# Fitting a nanobody to the helices of FliT

An exposed methionine, flanked by two tyrosines and ringed by charged side chains, marks this site on the flagellar protein FliT from Salinisphaera.

Target sequence: MGHDGDILDRYEMIRDYSRMMQHYARAGDWDRLLELQAAYVGAMEALADAEHKVTLSAGANDRKIDLIGEIRIAEAEVRECLDRRMSELSRDMADSRQRWNAARAYETQGRA

Starting nanobody: EVQLVESGGGLVQAGGSLRLSCVASGIFSSLKAMAWYRQPPGNERDWVATIAYNLILYADSVKGRFTVSRDNAKNTLYLQMNSLEPEDTATYYCWDMRRDIWGQGTLVTVSS

Co-folded model of the target and the binder:
Amino acid sequence: MGHDGDILDRYEMIRDYSRMMQHYARAGDWDRLLELQAAYVGAMEALADAEHKVTLSAGANDRKIDLIGEIRIAEAEVRECLDRRMSELSRDMADSRQRWNAARAYETQGRA
Amino acid sequence: EVQLVESGGGLVQAGGSLRLSCVASGIFSSLKAMAWYRQPPGNERDWVATIAYNLILYADSVKGRFTVSRDNAKNTLYLQMNSLEPEDTATYYCWDMRRDIWGQGTLVTVSS
Repeated sequence: MGHDGDILDRYEMIRDYSRMMQHYARAGDWDRLLELQAAYVGAMEALADAEHKVTLSAGANDRKIDLIGEIRIAEAEVRECLDRRMSELSRDMADSRQRWNAARAYETQGRA
Repeated sequence: EVQLVESGGGLVQAGGSLRLSCVASGIFSSLKAMAWYRQPPGNERDWVATIAYNLILYADSVKGRFTVSRDNAKNTLYLQMNSLEPEDTATYYCWDMRRDIWGQGTLVTVSS
């Protein structure tokens, strides 16, 4: 019961971190997202260390499965937000290069 | 419904200190993932600090001067603000990140 509680508490924390990451990703707060990702990875590593020593009861295992489902949903949205951000940055860089090239071409022809 | 109420704001001279409180009321559990934001007059809300489980983060502009903490027995989130500067003048909001609930804010005015 105590070991079940400790493991489930760790899954709850990871679920909450994943929801926070989801929020920051939606808001475009990439600095907060990156800092939270470090805490998230650390929590996952600590869970793996704690979990290998424990066999959960059937009821606790059902709760764990539910929490993993919530975590995966949040992770999928964070990934989607990051993909959109990377696409936007790639487009912005291409647009900046085009404007720079156009300015150079105009400058060489329009010089008086 | 969960409600957040900030208090402790007021007028303080530069160099002074204030402690803000954010009390959660209604049907709810612990203050596991919370943040402080502030809105300077005529500007957008800026992130100040986050406290979630073992994670504590501060904006660079307040590091070393502000301390966030919570008392789960009282359902209260705190922001201790030291060495206040006129730039800290703002309405301060607490935010429950899991529930996406904001308090109504408490005004802090730092005079020079």

Every structure and binding effect described here is a computational prediction, with nothing measured. Numbering runs sequentially along each chain and follows no antibody scheme. Residues belong to the nanobody unless marked as the target's.

At the start, A33 in CDR1, A52 in CDR2 and M97 in CDR3 surround that methionine, target M20. Nearby, T50 hydrogen-bonds to target Y24, while Y53 and R98 engage target D16. Each variant is built on the best design so far, called the parent sequence.

## CDR2 against the helical face

Problem: Does T50N/N54S/L55K gain or lose affinity compared with the parent sequence?

Solution: It loses predicted affinity. In the parent, T50 bonds to target Y24, N54 grazes target Y17, and L55 rests on target Y17 and A39. The variant has no reliable pose. A disturbed hydrogen bond or a charge on a nonpolar patch could be responsible.

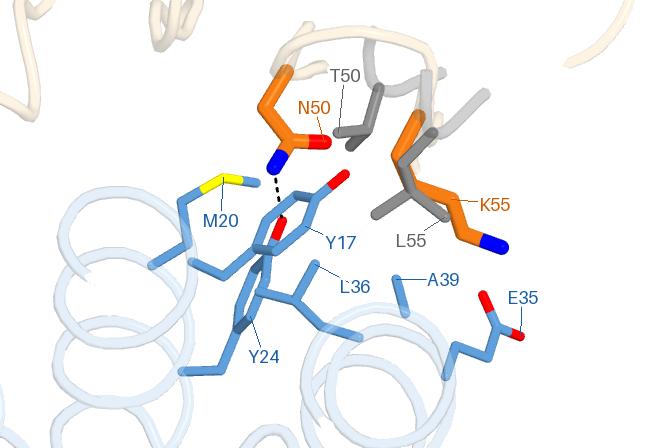
L55K and T50N near target Y17, Y24 and A39, with old side chains gray, new ones orange and target residues blue. Throughout, dashed lines are the polar contacts of just the one model drawn; only those that persist from model to model count as bonds in the text.

Problem: Does A52F retain, exceed or fall short of the parent's binding?

Solution: It is predicted to fall far short. Alanine sits against target M20, and with phenylalanine no dependable binding arrangement emerges. The rigid ring is probably too bulky for this space.

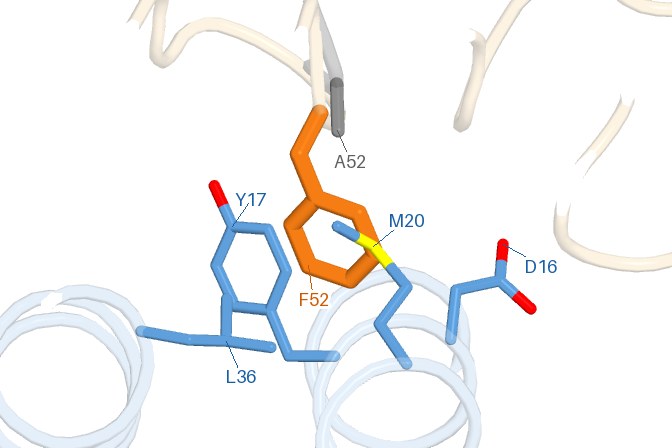
A52F laid onto the parent's pose, beside target D16, Y17, M20 and L36.

Problem: Which binds more strongly, L55P/L57F or the parent sequence?

Solution: The parent, by a wide computed margin. Its two leucines cover target Y17, E35 and A39, whereas the variant cannot be placed with confidence. Proline may distort the loop, or phenylalanine may crowd the helix.

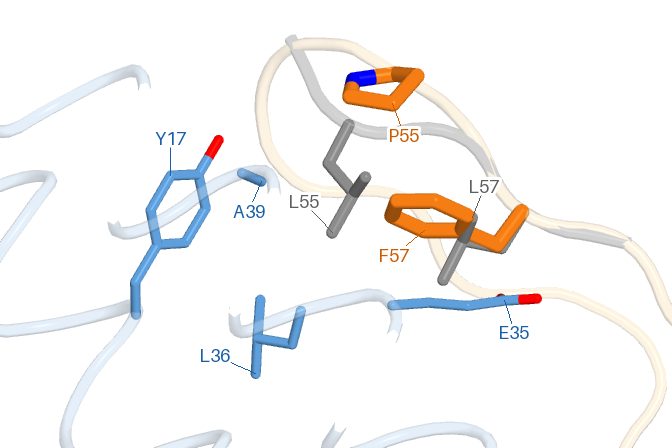
L55P and L57F laid onto the parent's pose, near target Y17, E35, L36 and A39.

## The loops around target D16 and M20

Problem: Is A33Y worth synthesizing if the goal is tighter binding?

Solution: Likely yes: predicted binding improves, and this becomes the parent sequence. Tyrosine keeps alanine's contact with target M20 and also reaches target D16. Elsewhere, the A52 backbone gains a hydrogen bond to target Y17, L55 meets target L36, and L57 meets target Y24. These gains apparently outweigh losing the T50 hydrogen bond and the contacts of W95 with target H23 and M97 with target M20.

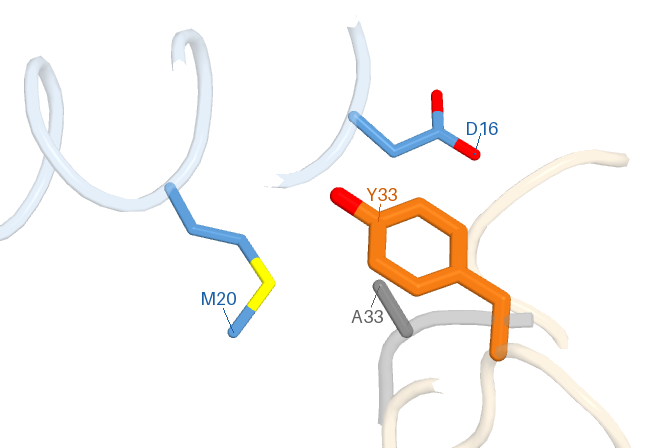
A33Y beside target D16 and M20.

Problem: Does N54D/L55Q/R98H gain or lose affinity against this parent?

Solution: It loses a great deal of predicted affinity. The parent's N54 brushes target Y17, L55 lies on target L36 and A39, and R98 forms a salt bridge with target D16. The variant's pose is uncertain, but the shorter, mostly neutral histidine is unlikely to keep that bridge, and glutamine may suit the nonpolar patch poorly.

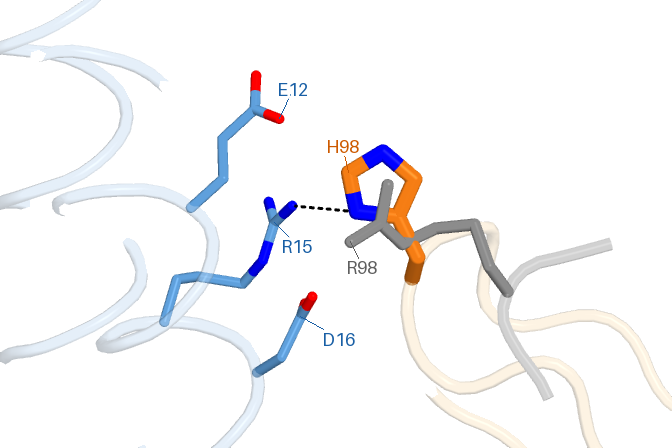
R98H near target E12, R15 and D16.

Problem: Does Y33V/A52I retain, exceed or fall short of the parent's binding?

Solution: It far exceeds it in the prediction, and both mutations carry forward. Valine keeps the contact with target D16 but gives up target M20. Isoleucine spreads across target D16, Y17 and M20, where alanine offers one packing contact and a backbone hydrogen bond. T50 regains its bond to target Y24 and touches target M20, and framework Y37 bonds to target H23. L55 loses its packing, and K63 its salt bridge with target E35. Moving bulk from position 33 to 52 plausibly seats the nanobody more snugly.

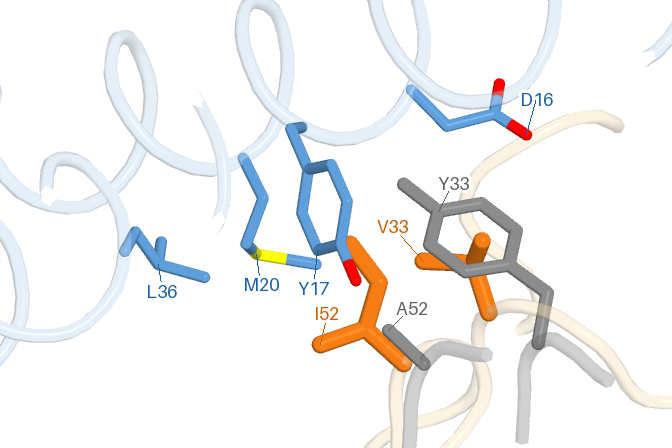
A52I and Y33V among target D16, Y17, M20 and L36.

## CDR2 and the target's tyrosines

Problem: Which ranks higher for binding, T50K/I52L/Y53R or the parent sequence?

Solution: The parent is predicted to be far stronger. The mutations replace the hydrogen-bond partners of target Y24 and D16 and reshape the side chain over target M20. No trustworthy pose results, perhaps because two long, positive side chains fit this close-packed area badly.

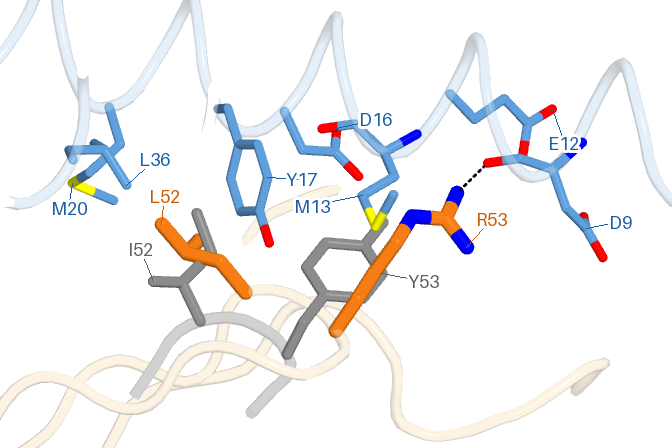
I52L and Y53R near target M13, D16, Y17 and M20.

Problem: Is I52Y/L57E worth making for tighter binding?

Solution: No, it is expected to bind far worse. Tyrosine keeps target Y17 and M20 but trades target D16 for L36. Glutamate gives up leucine's packing against target Y24, R32, E35 and L36, and puts a negative charge beside target E35. W47 and T50 also lose contacts with target Y24. Lost packing and charge repulsion probably both contribute.

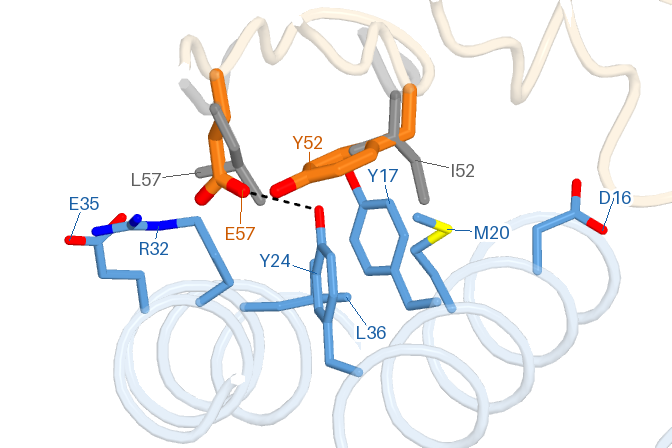
I52Y and L57E near target Y17, M20, Y24, E35 and L36.

Problem: Does affinity rise or fall with I52Y/Y53W/L57F?

Solution: Predicted affinity falls sharply. The parent's three residues span the site from target M13 to L36, with Y53 hydrogen-bonded to target D16. The variant finds no convincing pose, so overcrowding by three larger side chains is only an inference.

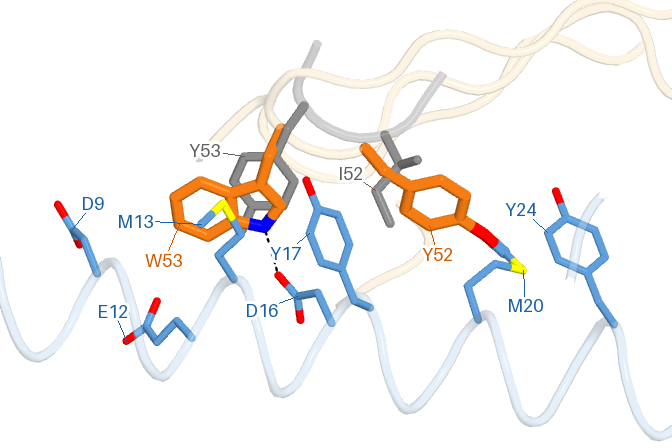
Y53W and I52Y near target M13, D16, Y17 and M20.

Problem: Does L57G/Y58H/R98K match, exceed or fall short of the parent sequence?

Solution: Its modelled binding falls far short. Glycine removes the leucine side chain lying on target Y24 and L36, lysine alters the salt-bridge partner of target D16, and histidine replaces a faint contact with target R32. With the pose unresolved, lost leucine packing is a plausible but unproven cause.

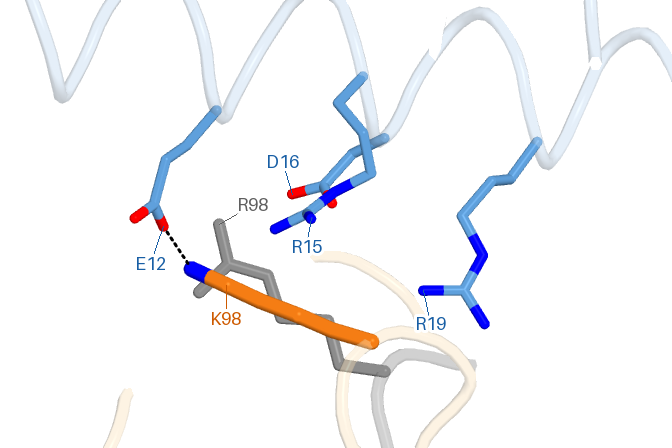
R98K near target E12, R15, D16 and R19.

Problem: Which holds the target more tightly, T50F/L57Y or the parent?

Solution: The parent, by a large predicted margin. Phenylalanine lacks the hydroxyl that T50 offers target Y24, and tyrosine puts a ring where L57 fits between target Y24 and E35. The variant's placement is unreliable, and either mutation could crowd the interface.

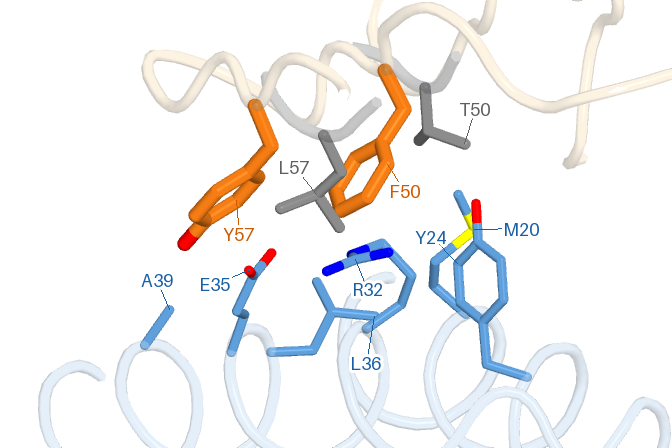
L57Y and T50F near target M20, Y24, R32 and E35.

## The flank of CDR2

Problem: Is I56P worth synthesizing to tighten binding?

Solution: Probably not, as predicted binding looks unchanged, and the parent stays. Neither isoleucine nor proline makes a lasting target contact here, which may explain the tolerance.

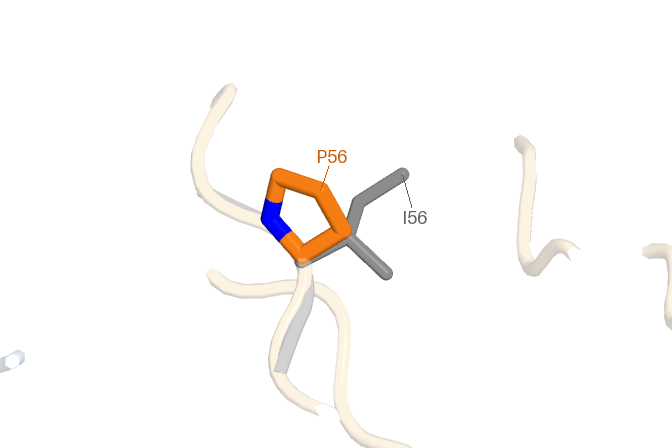
I56P, with no target residue close enough to be drawn.

Problem: Does Y58D gain or lose affinity?

Solution: Neither: computed affinity is about the same, and the mutation is not kept. Both side chains only skim target R32. An opposite charge apparently adds little at such a glancing contact.

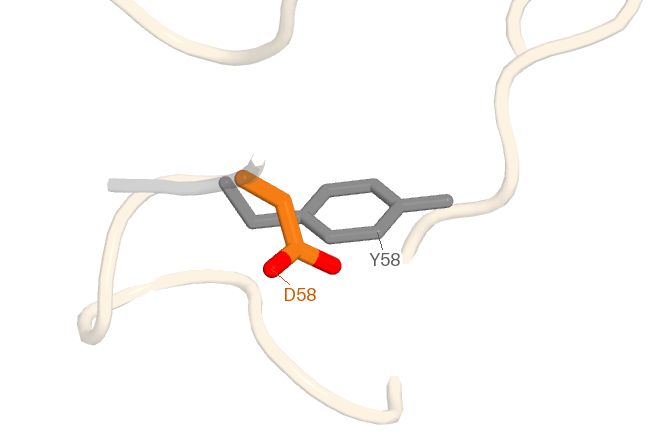
Y58D, with no target residue near enough to show.

## Along the helix bearing target D16

Problem: Does T50I/Y53I/R98K retain, exceed or fall short of the parent's binding?

Solution: It falls far short in the prediction. The isoleucines remove hydroxyls from the residues that bond to target Y24 and D16, while lysine replaces the arginine paired with target D16. No firm pose emerges, possibly because these polar anchors are weakened together.

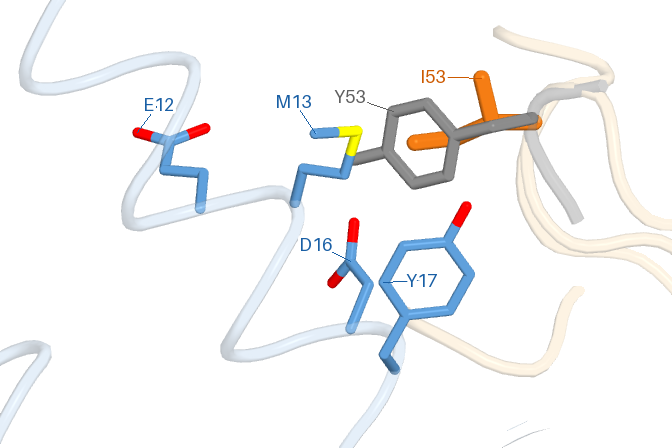
Y53I laid onto the parent's pose, beside target E12, M13, D16 and Y17.

Problem: Which binds more strongly, S29A/V33A/I56P or the parent sequence?

Solution: Neither: they are predicted to be about equivalent, so the parent stays. Positions 29 and 56 make no stable contact before or after. Position 33 exchanges packing against target D16 for a light touch on target M20, and L55 picks up target L36. Valine thus seems dispensable, suggesting that I52 supplies much of the earlier Y33V/A52I gain.

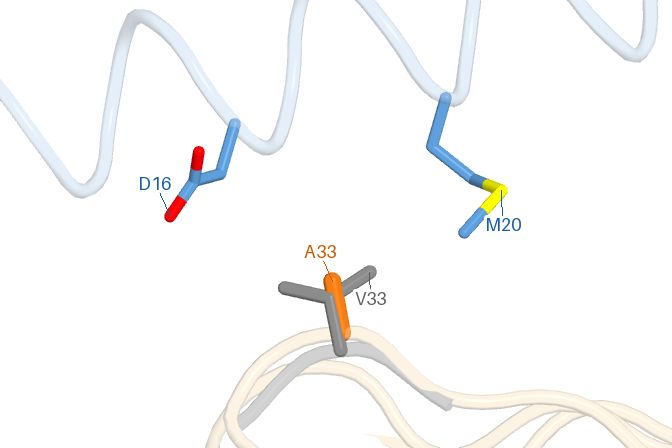
V33A beside target D16 and M20.

Problem: Is K32D/I56K/M97F worth making if the aim is higher affinity?

Solution: Likely yes: predicted binding improves, and all three mutations are kept. Positions 32 and 56 still form no persistent contact. Methionine at 97 touches target D16, R19 and M20, whereas phenylalanine covers target R19, M20 and H23. L55 also gains target L36. A ring should pack well against arginine, methionine and histidine, making M97F a plausible contributor, though no variant isolates it.

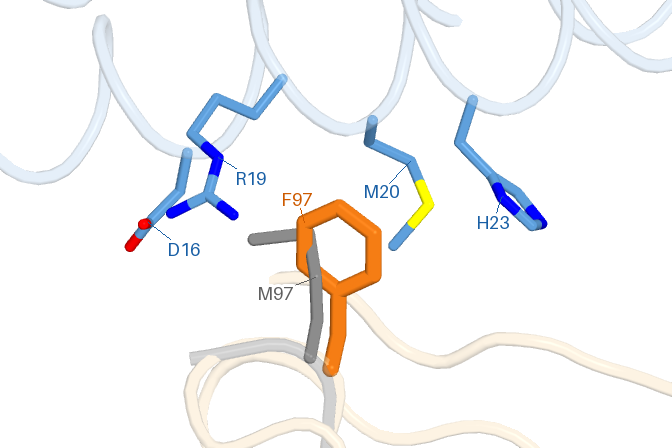
M97F near target D16, R19, M20 and H23.

## What FliT asks of a binder

The best design carries K32D/A33V/A52I/I56K/M97F relative to the start. Its interface is confidently modelled, and its predicted binding is far better.

Final sequence: EVQLVESGGGLVQAGGSLRLSCVASGIFSSLDVMAWYRQPPGNERDWVATIIYNLKLYADSVKGRFTVSRDNAKNTLYLQMNSLEPEDTATYYCWDFRRDIWGQGTLVTVSS

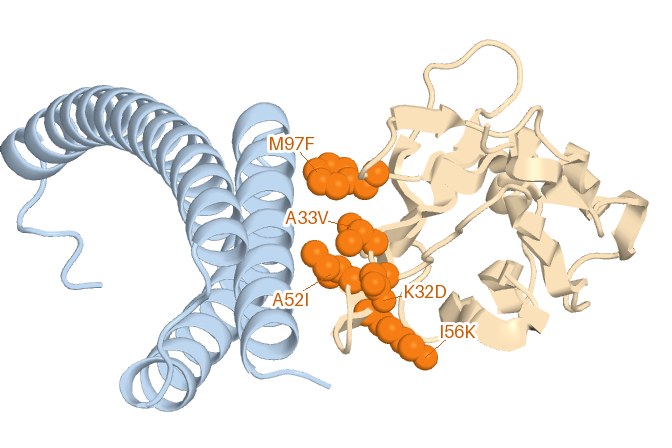
The final complex, with the target pale blue, the binder pale orange and side chains that differ from the start as orange spheres.

The predictions favor a closely fitted hydrophobic cover over target M20, with isoleucine at 52 and probably phenylalanine at 97. Beside it, they favor leucine at 57 against target Y24 and L36, with L55 alongside.

They also favor keeping the polar anchors: T50 for target Y24, and Y53 and R98 for target D16. These change only in combinations, so their individual weights remain uncertain. Y37 and W95 add contacts with target H23, and W47 and D60 with target R32. Positions 29, 56 and 58 tolerate the mutations tried singly or in S29A/V33A/I56P, and a small residue suffices at 33 alongside I52.

The predictions argue against an aromatic ring at 52. On the less direct evidence of combined mutations, they also disfavor bulk or charge at 50, polar residues or proline at 55, and glycine, rings or a negative charge at 57, next to target E35.